A tryptophan in the last helix of the target, a DUF4375 domain-containing protein from Clostridiaceae, sits in a hydrophobic patch close to the arginines that end the chain. The starting design, a 90-residue minibinder, lays a β-sheet against this patch.

Target sequence: MEKETCNIICIEKDQERNAIIELTENEDTVTIKFSVGELVLTKEGDNYFETLIKLREELEKMDIKLLCKGCCKNVYPSGMLLNMGAGRNAYTLIYGEQAKRNSLVDIFDTCLLDEYATIQEQSEYFENWILSLRR

Starting binder: MRRFLKRIGDYAVYIEKTKNGNFFFFFENDDEMLVLNVKADEDLSDDELLRIIREFMAENEEFREMYEELGLTEEELAEILVKELRKYFQ

Co-folded model of the target and the binder:
């Protein structure tokens, strides 16, 4: 069992708050425990990116924006990356450019509020990126 | 929804069909995700599908590097992709 703690800023009601993110990795599962103030949310899944999606579904209902790379508009993993390293890495996508190694980021690295996107906006950016690769 | 097609070398190859008749082929390995975007439908002949796919690859240096590393010609890879597309047209 591997355990890691990250401090990540989240935005709630236009205020910055420090969230504690506990990452636990067991044989076939990962766990993300999110804590800010009295709020505690725990999600489990097969990899960190998809488990982060489960957490984001709850945070979006509460209008809480978690400022990490996995929540950035232009960051998305391949299917291969979801199985490798438990889904910790994803590509930073640039329109018109294929996704290569030098664009990989850790999804729990900090991002800027300007980079934040909802799950739907992130998915839409990925689809538009694919379309930008025409020709 | 992305469907796995086959493994070629160290690449896992997936296909996804959009409602607008576009097909996306994803070539994924440890450190890259290459995407081939093809507009196709079941009324196109195999020759037309081959031409469309090959034109995309000819304009994309990453695909040439990939198929040469895999020991395939452009035509050989395109033929594989057309066969996989035909499975979608049923």
């Amino acid at each position: 069992m591997e355990k890691e703690t990250c401090n990540i800023i989240c935005i709630e009601k236009d205020q910055e708050r420090n969230a504690i993110i506990e990452l636990t990795e067991n044989e076939d599962t990962v766990t993300i425990k999110f804590s800010v103030g009295e709020l505690v949310l725990t999600k489990e899944g097969d990899n960190y990116f998809e488990t982060l999606i489960k957490l984001r579904e709850e945070l979006e209902k509460m209008d809480i924006k978690l400022l990490c790379k996995g929540c950035c508009k232009n960051v998305y993993p391949s299917g291969m990356l979801l199985n490798m390293g438990a889904g910790r890495n994803a590509y930073t996508l640039i329109y018109g450019e294929q996704a290569k190694r030098n664009s990989l980021v850790d999804i729990f690295d900090t991002c800027l509020l300007d980079e934040y996107a909802t799950i739907q906006e992130q998915s839409e950016y990925f689809e538009n990126w694919i379309l930008s690769l025409r020709r | 929804m992305r469907r796995f097609l086959k493994r070629i070398g160290d690449y896992a190859v997936y296909i996804e069909k959009t409602k607008n008749g576009n097909f996306f082929f994803f070539f994924e390995n440890d450190d890259e995700m290459l995407v081939l975007n093809v507009k196709a439908d079941e009324d196109l002949s195999d020759d037309e599908l081959l031409r469309i796919i090959r034109e995309f690859m000819a304009e994309n240096e990453e695909f040439r590097e990939m198929y040469e590393e895999l020991g395939l010609t452009e035509e050989e890879l395109a033929e594989i992709l057309v066969k996989e597309l035909r499975k979608y047209f049923q």

All structures and outcomes here are computed: a model's assessment of the predicted interface decides each result, with no experiment behind it.

The binder residues discussed below are all numbered under 70, and the target residues over 75. At the outset, the binder's Met33 rests against that tryptophan, Trp129, along with Ser78, Tyr91, Ala99 and Phe126. Phe24 and Phe26 cover the target's Ile130, while Asp31 and Glu62 form salt bridges with Arg101 and Lys100. Each round modifies the current lead, initially this design, and is compared with it.

Round 1 tries M33K+V35L+N60L. Besides its packing, Met33 pairs backbones with Ala99. Its strand neighbour Val35 touches Trp129 and Leu133, and Asn60, in a loop, grazes Gln98. Computed binding goes down sharply, and the model cannot place the binder reliably. Burying a charged lysine among aromatic rings is a plausible cause, though the substitutions cannot be separated.

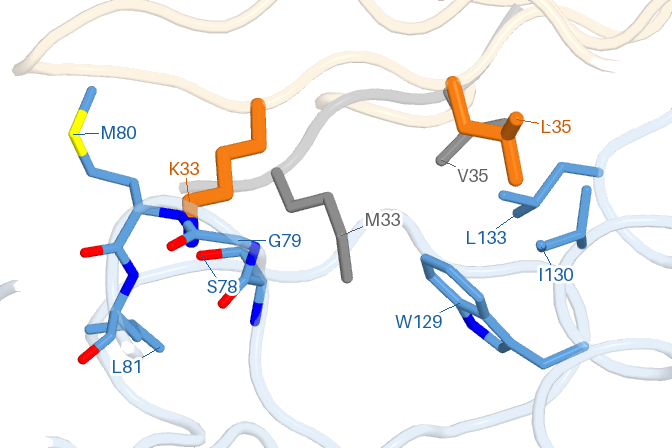
M33K+V35L overlaid on the earlier pose near the target's Ser78, Trp129 and Leu133, with old side chains gray, new ones orange and target residues blue. The close-ups each come from a single predicted structure, whose polar contacts are dashed; the text counts only contacts that most of the models share.

Round 2 is E28D+N60Y. Glu28, on the third strand, touches the target's Ser78 and hydrogen-bonds to the backbone of Gly79 and Met80, while Asn60 only brushes Gln98. Predicted binding is greatly improved, and this becomes the current lead. Asp28 keeps those backbone bonds, adds a hydrogen bond to Ser78 and packs against Met80. Tyr60 reaches both Gln98 and Leu133. A shorter acid probably suits the exposed backbone NH groups at the start of the target's helix, and the ring covers surface that asparagine left open. Either or both may account for the gain.

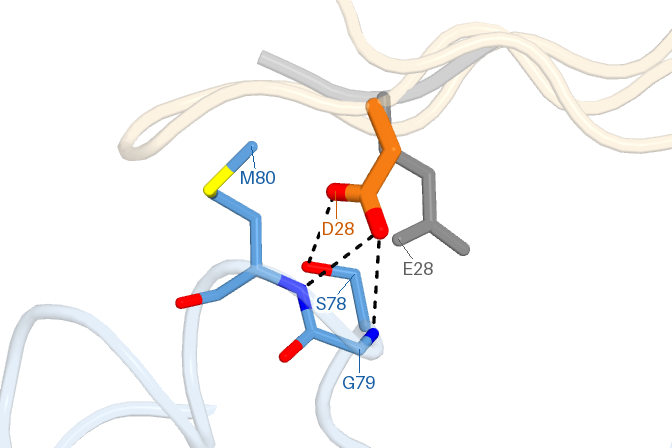
E28D beside the target's Ser78, Gly79 and Met80.

Round 3 combines D28L+F56V+Y60H. Asp28 holds the hydrogen bonds just described, and Phe56, in the binder's first helix, joins Tyr60 on the target's Leu133. Predicted affinity decreases steeply, with no dependable pose. Leucine's side chain cannot hydrogen-bond, and both ring replacements are smaller, so two regions may be undermined at once.

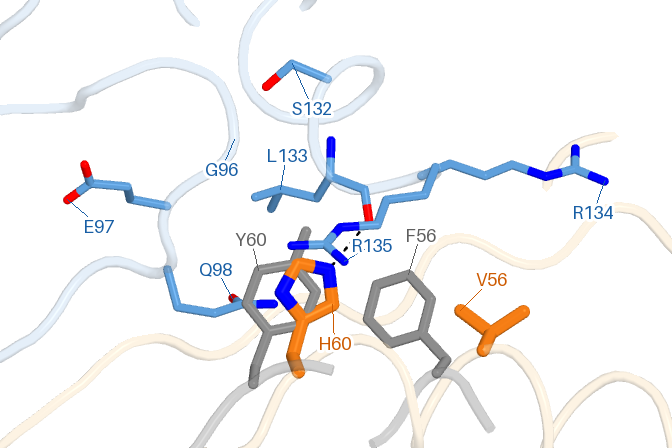
Y60H+F56V near the target's Gln98, Leu133 and Arg134.

In round 4, N37T+K39E+Y60P changes Asn37, which lies against Arg134, Lys39, which has no stable contact, and Tyr60 on Gln98 and Leu133. The set is expected to reduce affinity substantially. Glu39 gains a salt bridge to Arg134 and Thr37 still touches it, but Pro60 leaves the interface. Phe56 also loses Leu133, and Glu62 its salt bridge. The new ion pair apparently cannot make up for the lost packing.

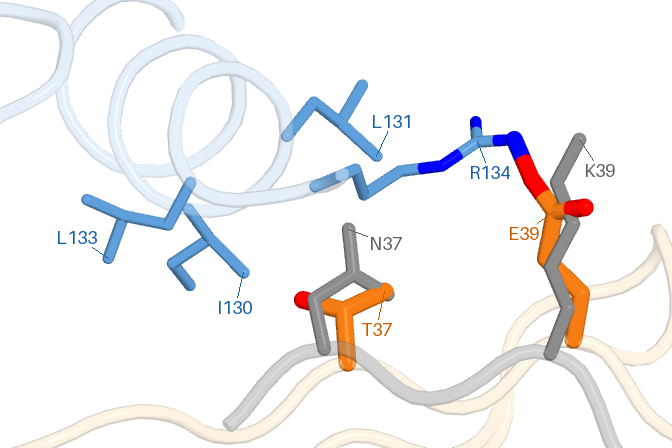
N37T+K39E with the target's Ile130, Leu133 and Arg134.

Round 5 tests V35L+F63T. Val35 packs against Trp129 and Leu133 while its backbone bonds to Gln98, which Phe63 touches from the second helix. Computed binding falls a long way, and the placement becomes uncertain. Leucine may fit poorly where the compact, strand-favoring valine sits, although losing the Phe63 ring could also matter.

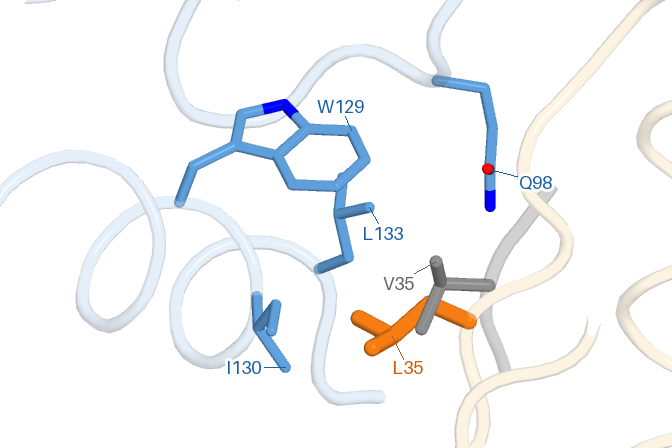
V35L among the target's Gln98, Trp129, Ile130 and Leu133.

Round 6 brings N22P+Y60F+E69V. Asn22 grazes Arg134, Tyr60 spans Gln98 and Leu133, and Glu69 has no steady partner. Predicted binding is heavily reduced. Phe60 keeps only Gln98, Phe56 comes off Leu133, and Glu62 loses packing on Gln98 and Lys100. The tyrosine hydroxyl may help position the ring, but a proline in the third strand could equally distort the sheet.

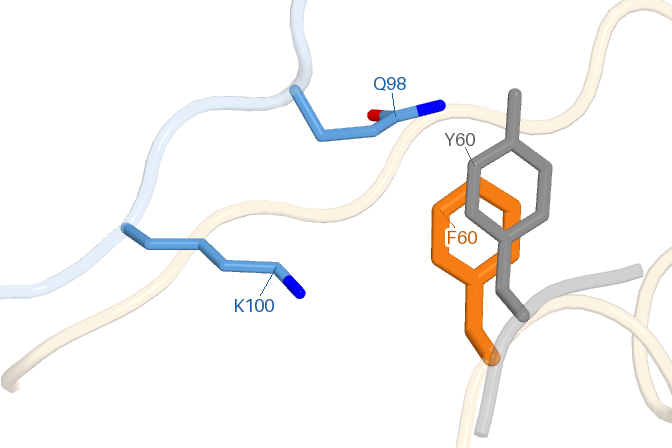
Y60F near the target's Gln98 and Lys100, with the old binder overlaid on the new pose.

Round 7 introduces Y11F+N29P+F56D. Tyr11 has no lasting target contact, Asn29 skims Ser78, Met80 and Tyr91, and Phe56 rests on Leu133. The result is a large decrease in predicted affinity, without a trustworthy pose. Aspartate is a poor partner for leucine, and proline may disturb the strand right beside Asp28.

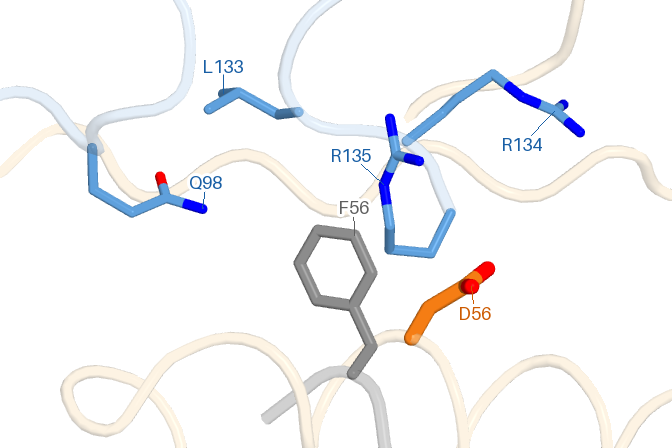
F56D with the target's Gln98, Leu133, Arg134 and Arg135.

Round 8, E32M+V35F, alters the fourth strand, where Glu32 bonds to Tyr91 through its backbone and Val35 meets Trp129 and Leu133. Computed binding drops severely, and no clear docking emerges. Phenylalanine is likely too bulky for valine's space, though the contribution of Met32 is unknown.

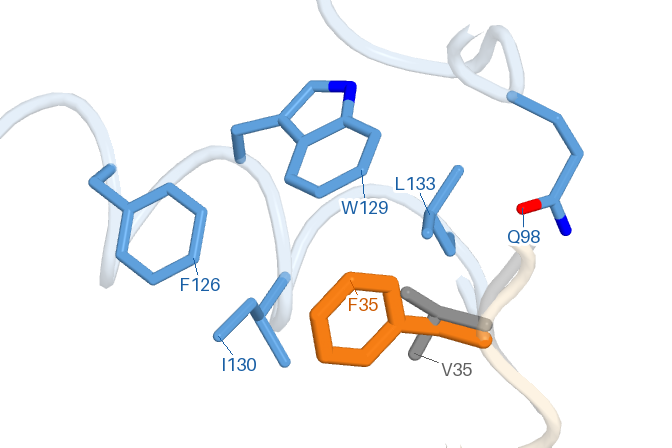
V35F beside the target's Phe126, Trp129, Ile130 and Leu133.

Round 9 makes A12E+N22D+D30E at positions with only glancing contacts: Ala12 with Met80, Asn22 with Arg134, and Asp30 with Met80, Leu81, Tyr91 and Leu104. Predicted affinity increases, so all three enter the current lead. Asp22 forms a salt bridge with Arg134, Glu12 packs against Met80, and Glu30 reaches Met84. Charge pairing and longer reach at the rim could both contribute.

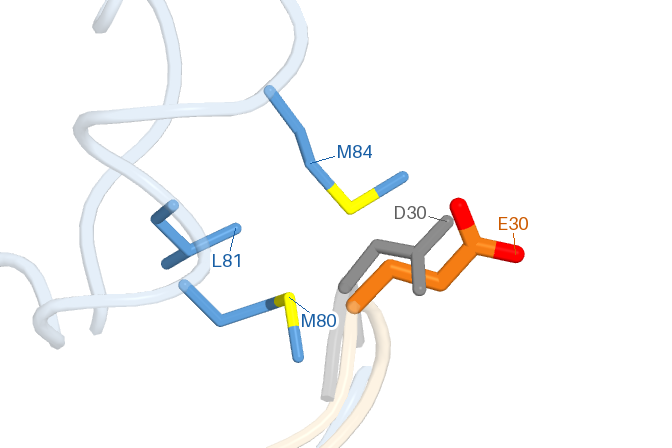
D30E near the target's Met80, Leu81 and Met84.

Round 10 pairs N29Y+E32D. Asn29 lightly touches Ser78, Met80 and Tyr91, and Glu32 makes its backbone bond to Tyr91. The pair is expected to reduce affinity greatly, and the pose is unresolved. Tyrosine may crowd that corner, and aspartate is less comfortable in a strand than glutamate.

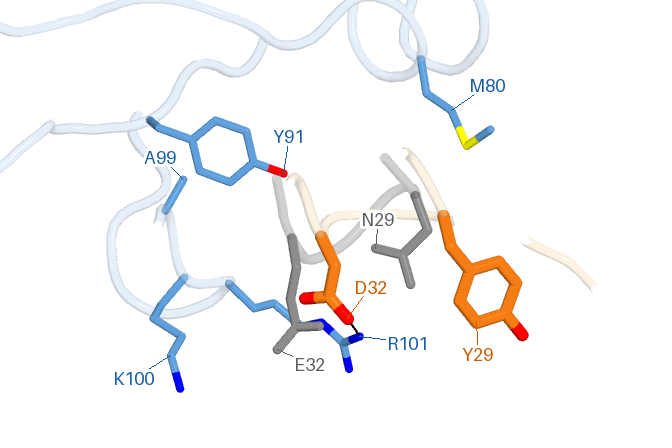
N29Y+E32D with the target's Met80, Tyr91 and Arg101.

Round 11 uses E32K+N37S+E59Q. Glu32 bonds to Tyr91, Asn37 brushes Leu133 and Arg134, and Glu59 just reaches Arg135. Computed binding goes far down. The binder shifts, none of the new residues holds a steady contact, and Met33, Tyr60 and Glu62 lose packing on Phe126, Leu133 and Lys100, respectively. Making the binder more positive probably works against a site rich in arginine and lysine.

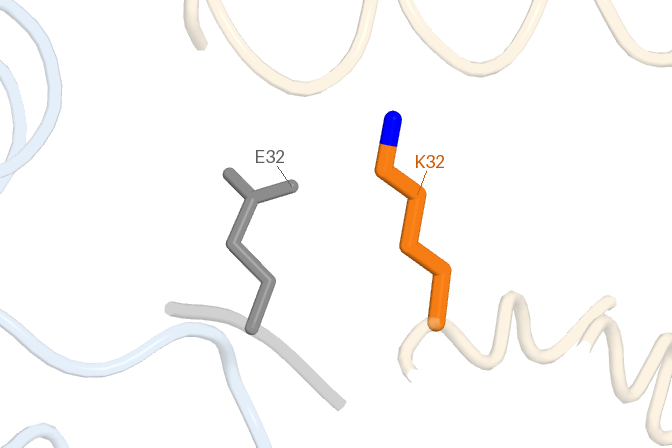
E32K with the old binder overlaid on the new pose and no target residue close enough to draw.

Round 12 is F24W+V38L+M66L. Phe24 lies on the target's Ile130 and Leu131, while Val38 and Met66 make no steady contact. Predicted binding is essentially unchanged, and the current lead stays. Trp24 keeps Ile130 and trades Leu131 for Glu127. Val35 and Asn37 pick up Ile130, but Asp28 loses its bond to Ser78. This edge seems to have room for a larger ring.

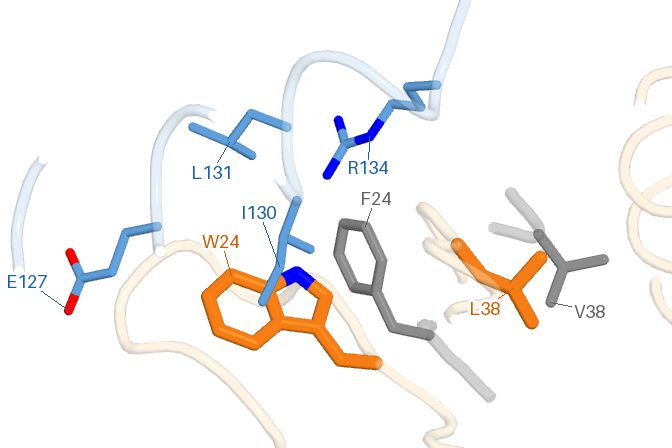
F24W+V38L near the target's Glu127, Ile130 and Leu131.

Round 13 tries R2H+Y60L. Arg2 grazes Phe126 and Ile130, and Tyr60 packs on Gln98 and Leu133. Predicted affinity decreases. His2 has no stable contact, Leu60 only skims Gln98 and Arg135, and Phe56 again loses Leu133. That loss also accompanied proline and phenylalanine at position 60, suggesting that tyrosine helps keep this region seated.

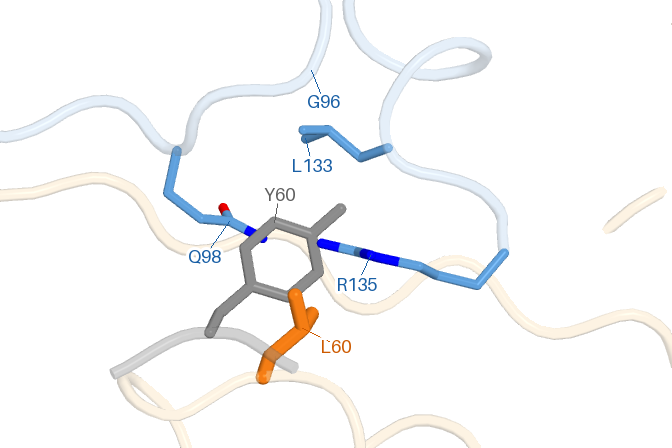
Y60L beside the target's Gln98, Leu133 and Arg135.

Round 14, E12L+D28V, replaces two acids that touch the target's Met80. Asp28 also hydrogen-bonds to Ser78 and the backbone of Gly79 and Met80. Computed binding goes down markedly. Both new side chains still pack against Met80, but the hydrogen bonds are gone. Although position 12 changes too, this suggests that hydrophobic contact cannot replace the polar grip of Asp28.

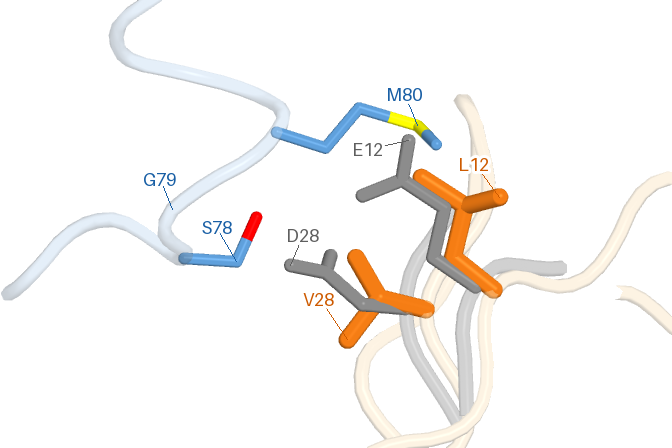
E12L+D28V at the target's Ser78, Gly79 and Met80.

Round 15 applies D22L+D31S. Asp22 pairs with Arg134, and Asp31, in a loop, meets Arg101 through packing, a salt bridge and a backbone bond. Predicted binding is much reduced, leaving no reliable pose. Neither replacement can form a salt bridge, which plausibly loosens both ends of the interface.

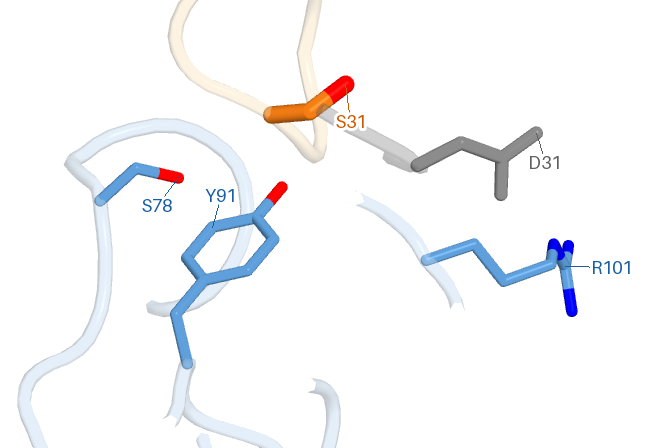
D31S overlaid on the earlier pose, near the target's Ser78, Tyr91 and Arg101.

Round 16 combines D28Y+N29M+V35L. Asp28 caps the target's helix at Gly79 and Met80, Asn29 lies loosely beside it, and Val35 sits on Trp129 and Leu133. Predicted affinity falls sharply, and the model settles on no convincing arrangement. Losing the cap and crowding the hydrophobic patch are both candidate explanations.

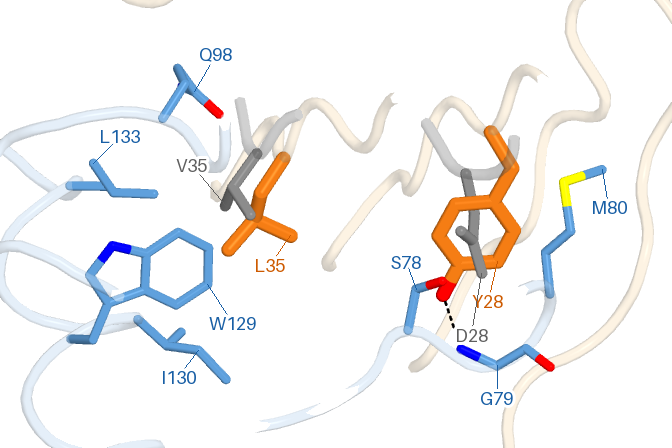
D28Y+V35L with the target's Gly79, Met80, Trp129 and Leu133.

Round 17 tests F24W+N37S. Phe24 covers Ile130 and Leu131, and Asn37 barely reaches Leu133 and Arg134. This pair is expected to enhance affinity and is carried into the current lead. Trp24 packs against Glu127 and Ile130, and Ser37 hydrogen-bonds to Arg134. Tyr14 gains Gly79 and Phe26 gains Phe126, while Asp28 now packs on Ser78 instead of bonding to it. F24W brought no net gain in round 12, and N37S was part of round 11's loss, so their value probably depends on the accompanying substitutions.

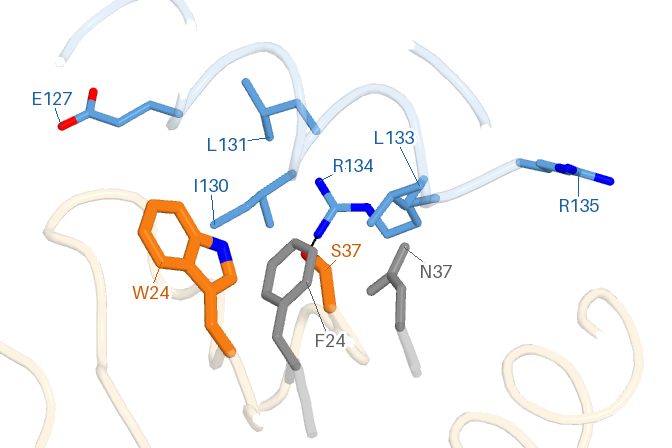
F24W+N37S beside the target's Glu127, Ile130 and Arg134.

Round 18 makes R54K+E59Q in the first helix. Arg54 has no steady target contact, while Glu59 now forms a salt bridge with Arg135. Computed binding goes down by a wide margin. Gln59 still touches Arg135 but cannot pair charges with it. Tyr60 loses the packing and hydrogen bond it had acquired with that arginine, and Met33 loses Phe126. The missing charge is the likelier cause, although R54K could act through the binder's fold.

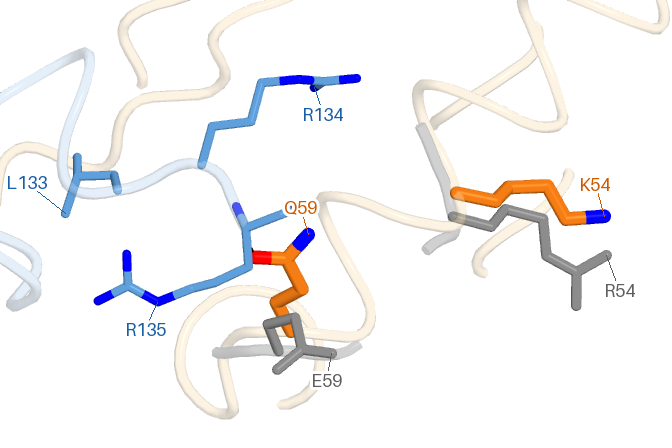
R54K+E59Q with the target's Leu133, Arg134 and Arg135.

Round 19 is I8L+N29S+S37D. Ile8 has no stable contact, Asn29 grazes Met80 and Tyr91, and Ser37 bonds to Arg134. Predicted binding stays about level, so the current lead is kept. Ser29 remains marginal, and Asp37 forms a salt bridge with Arg134. However, the binder's Lys39 now lies near that like-charged arginine, and Tyr14, Phe26 and Phe56 each lose some packing. The changes may simply cancel.

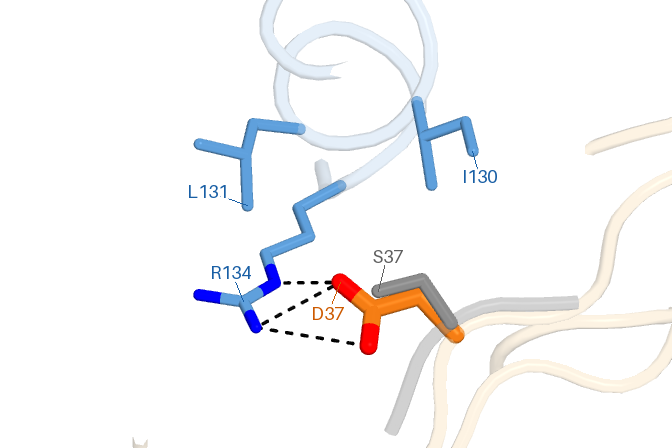
S37D near the target's Ile130, Leu131 and Arg134.

The best design overall is the one from round 17, carrying A12E+N22D+F24W+E28D+D30E+N37S+N60Y. Its predicted binding is greatly improved over the start, and its interface is modelled with confidence.

Final binder: MRRFLKRIGDYEVYIEKTKNGDFWFFFDNEDEMLVLSVKADEDLSDDELLRIIREFMAEYEEFREMYEELGLTEEELAEILVKELRKYFQ

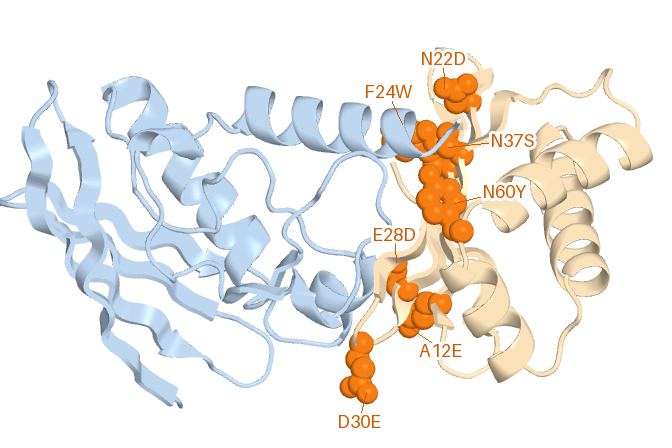
The final complex, with the target pale blue, the binder pale orange and side chains that differ from the start as orange spheres.

For this target, the predictions favor a hydrophobic center ringed by well-placed acids, with the caveat that no substitution was tested alone. Keep the binder's Met33 and compact Val35 against the target's Trp129, with their backbones bonded to Ala99 and Gln98. Cover Ile130 with aromatic rings at positions 24 and 26, and Leu133 with Phe56 and Tyr60, whose side chain can both pack and hydrogen-bond at the target's tail.

Around that center, the predictions favor a short acid at position 28 for the backbone of Gly79 and Met80. They also favor Asp22, Asp31, Glu59 and Glu62 opposite Arg134, Arg101, Arg135 and Lys100, respectively. A small polar residue suits position 37, where adding a charge brings no evident benefit.

The changes to avoid are those that recur in variants with reduced predicted binding: hydrophobic residues at 28, larger ones at 35, replacements for Glu32, Phe56 or Tyr60, prolines in the third strand, and removal of the acids that face the target's arginines.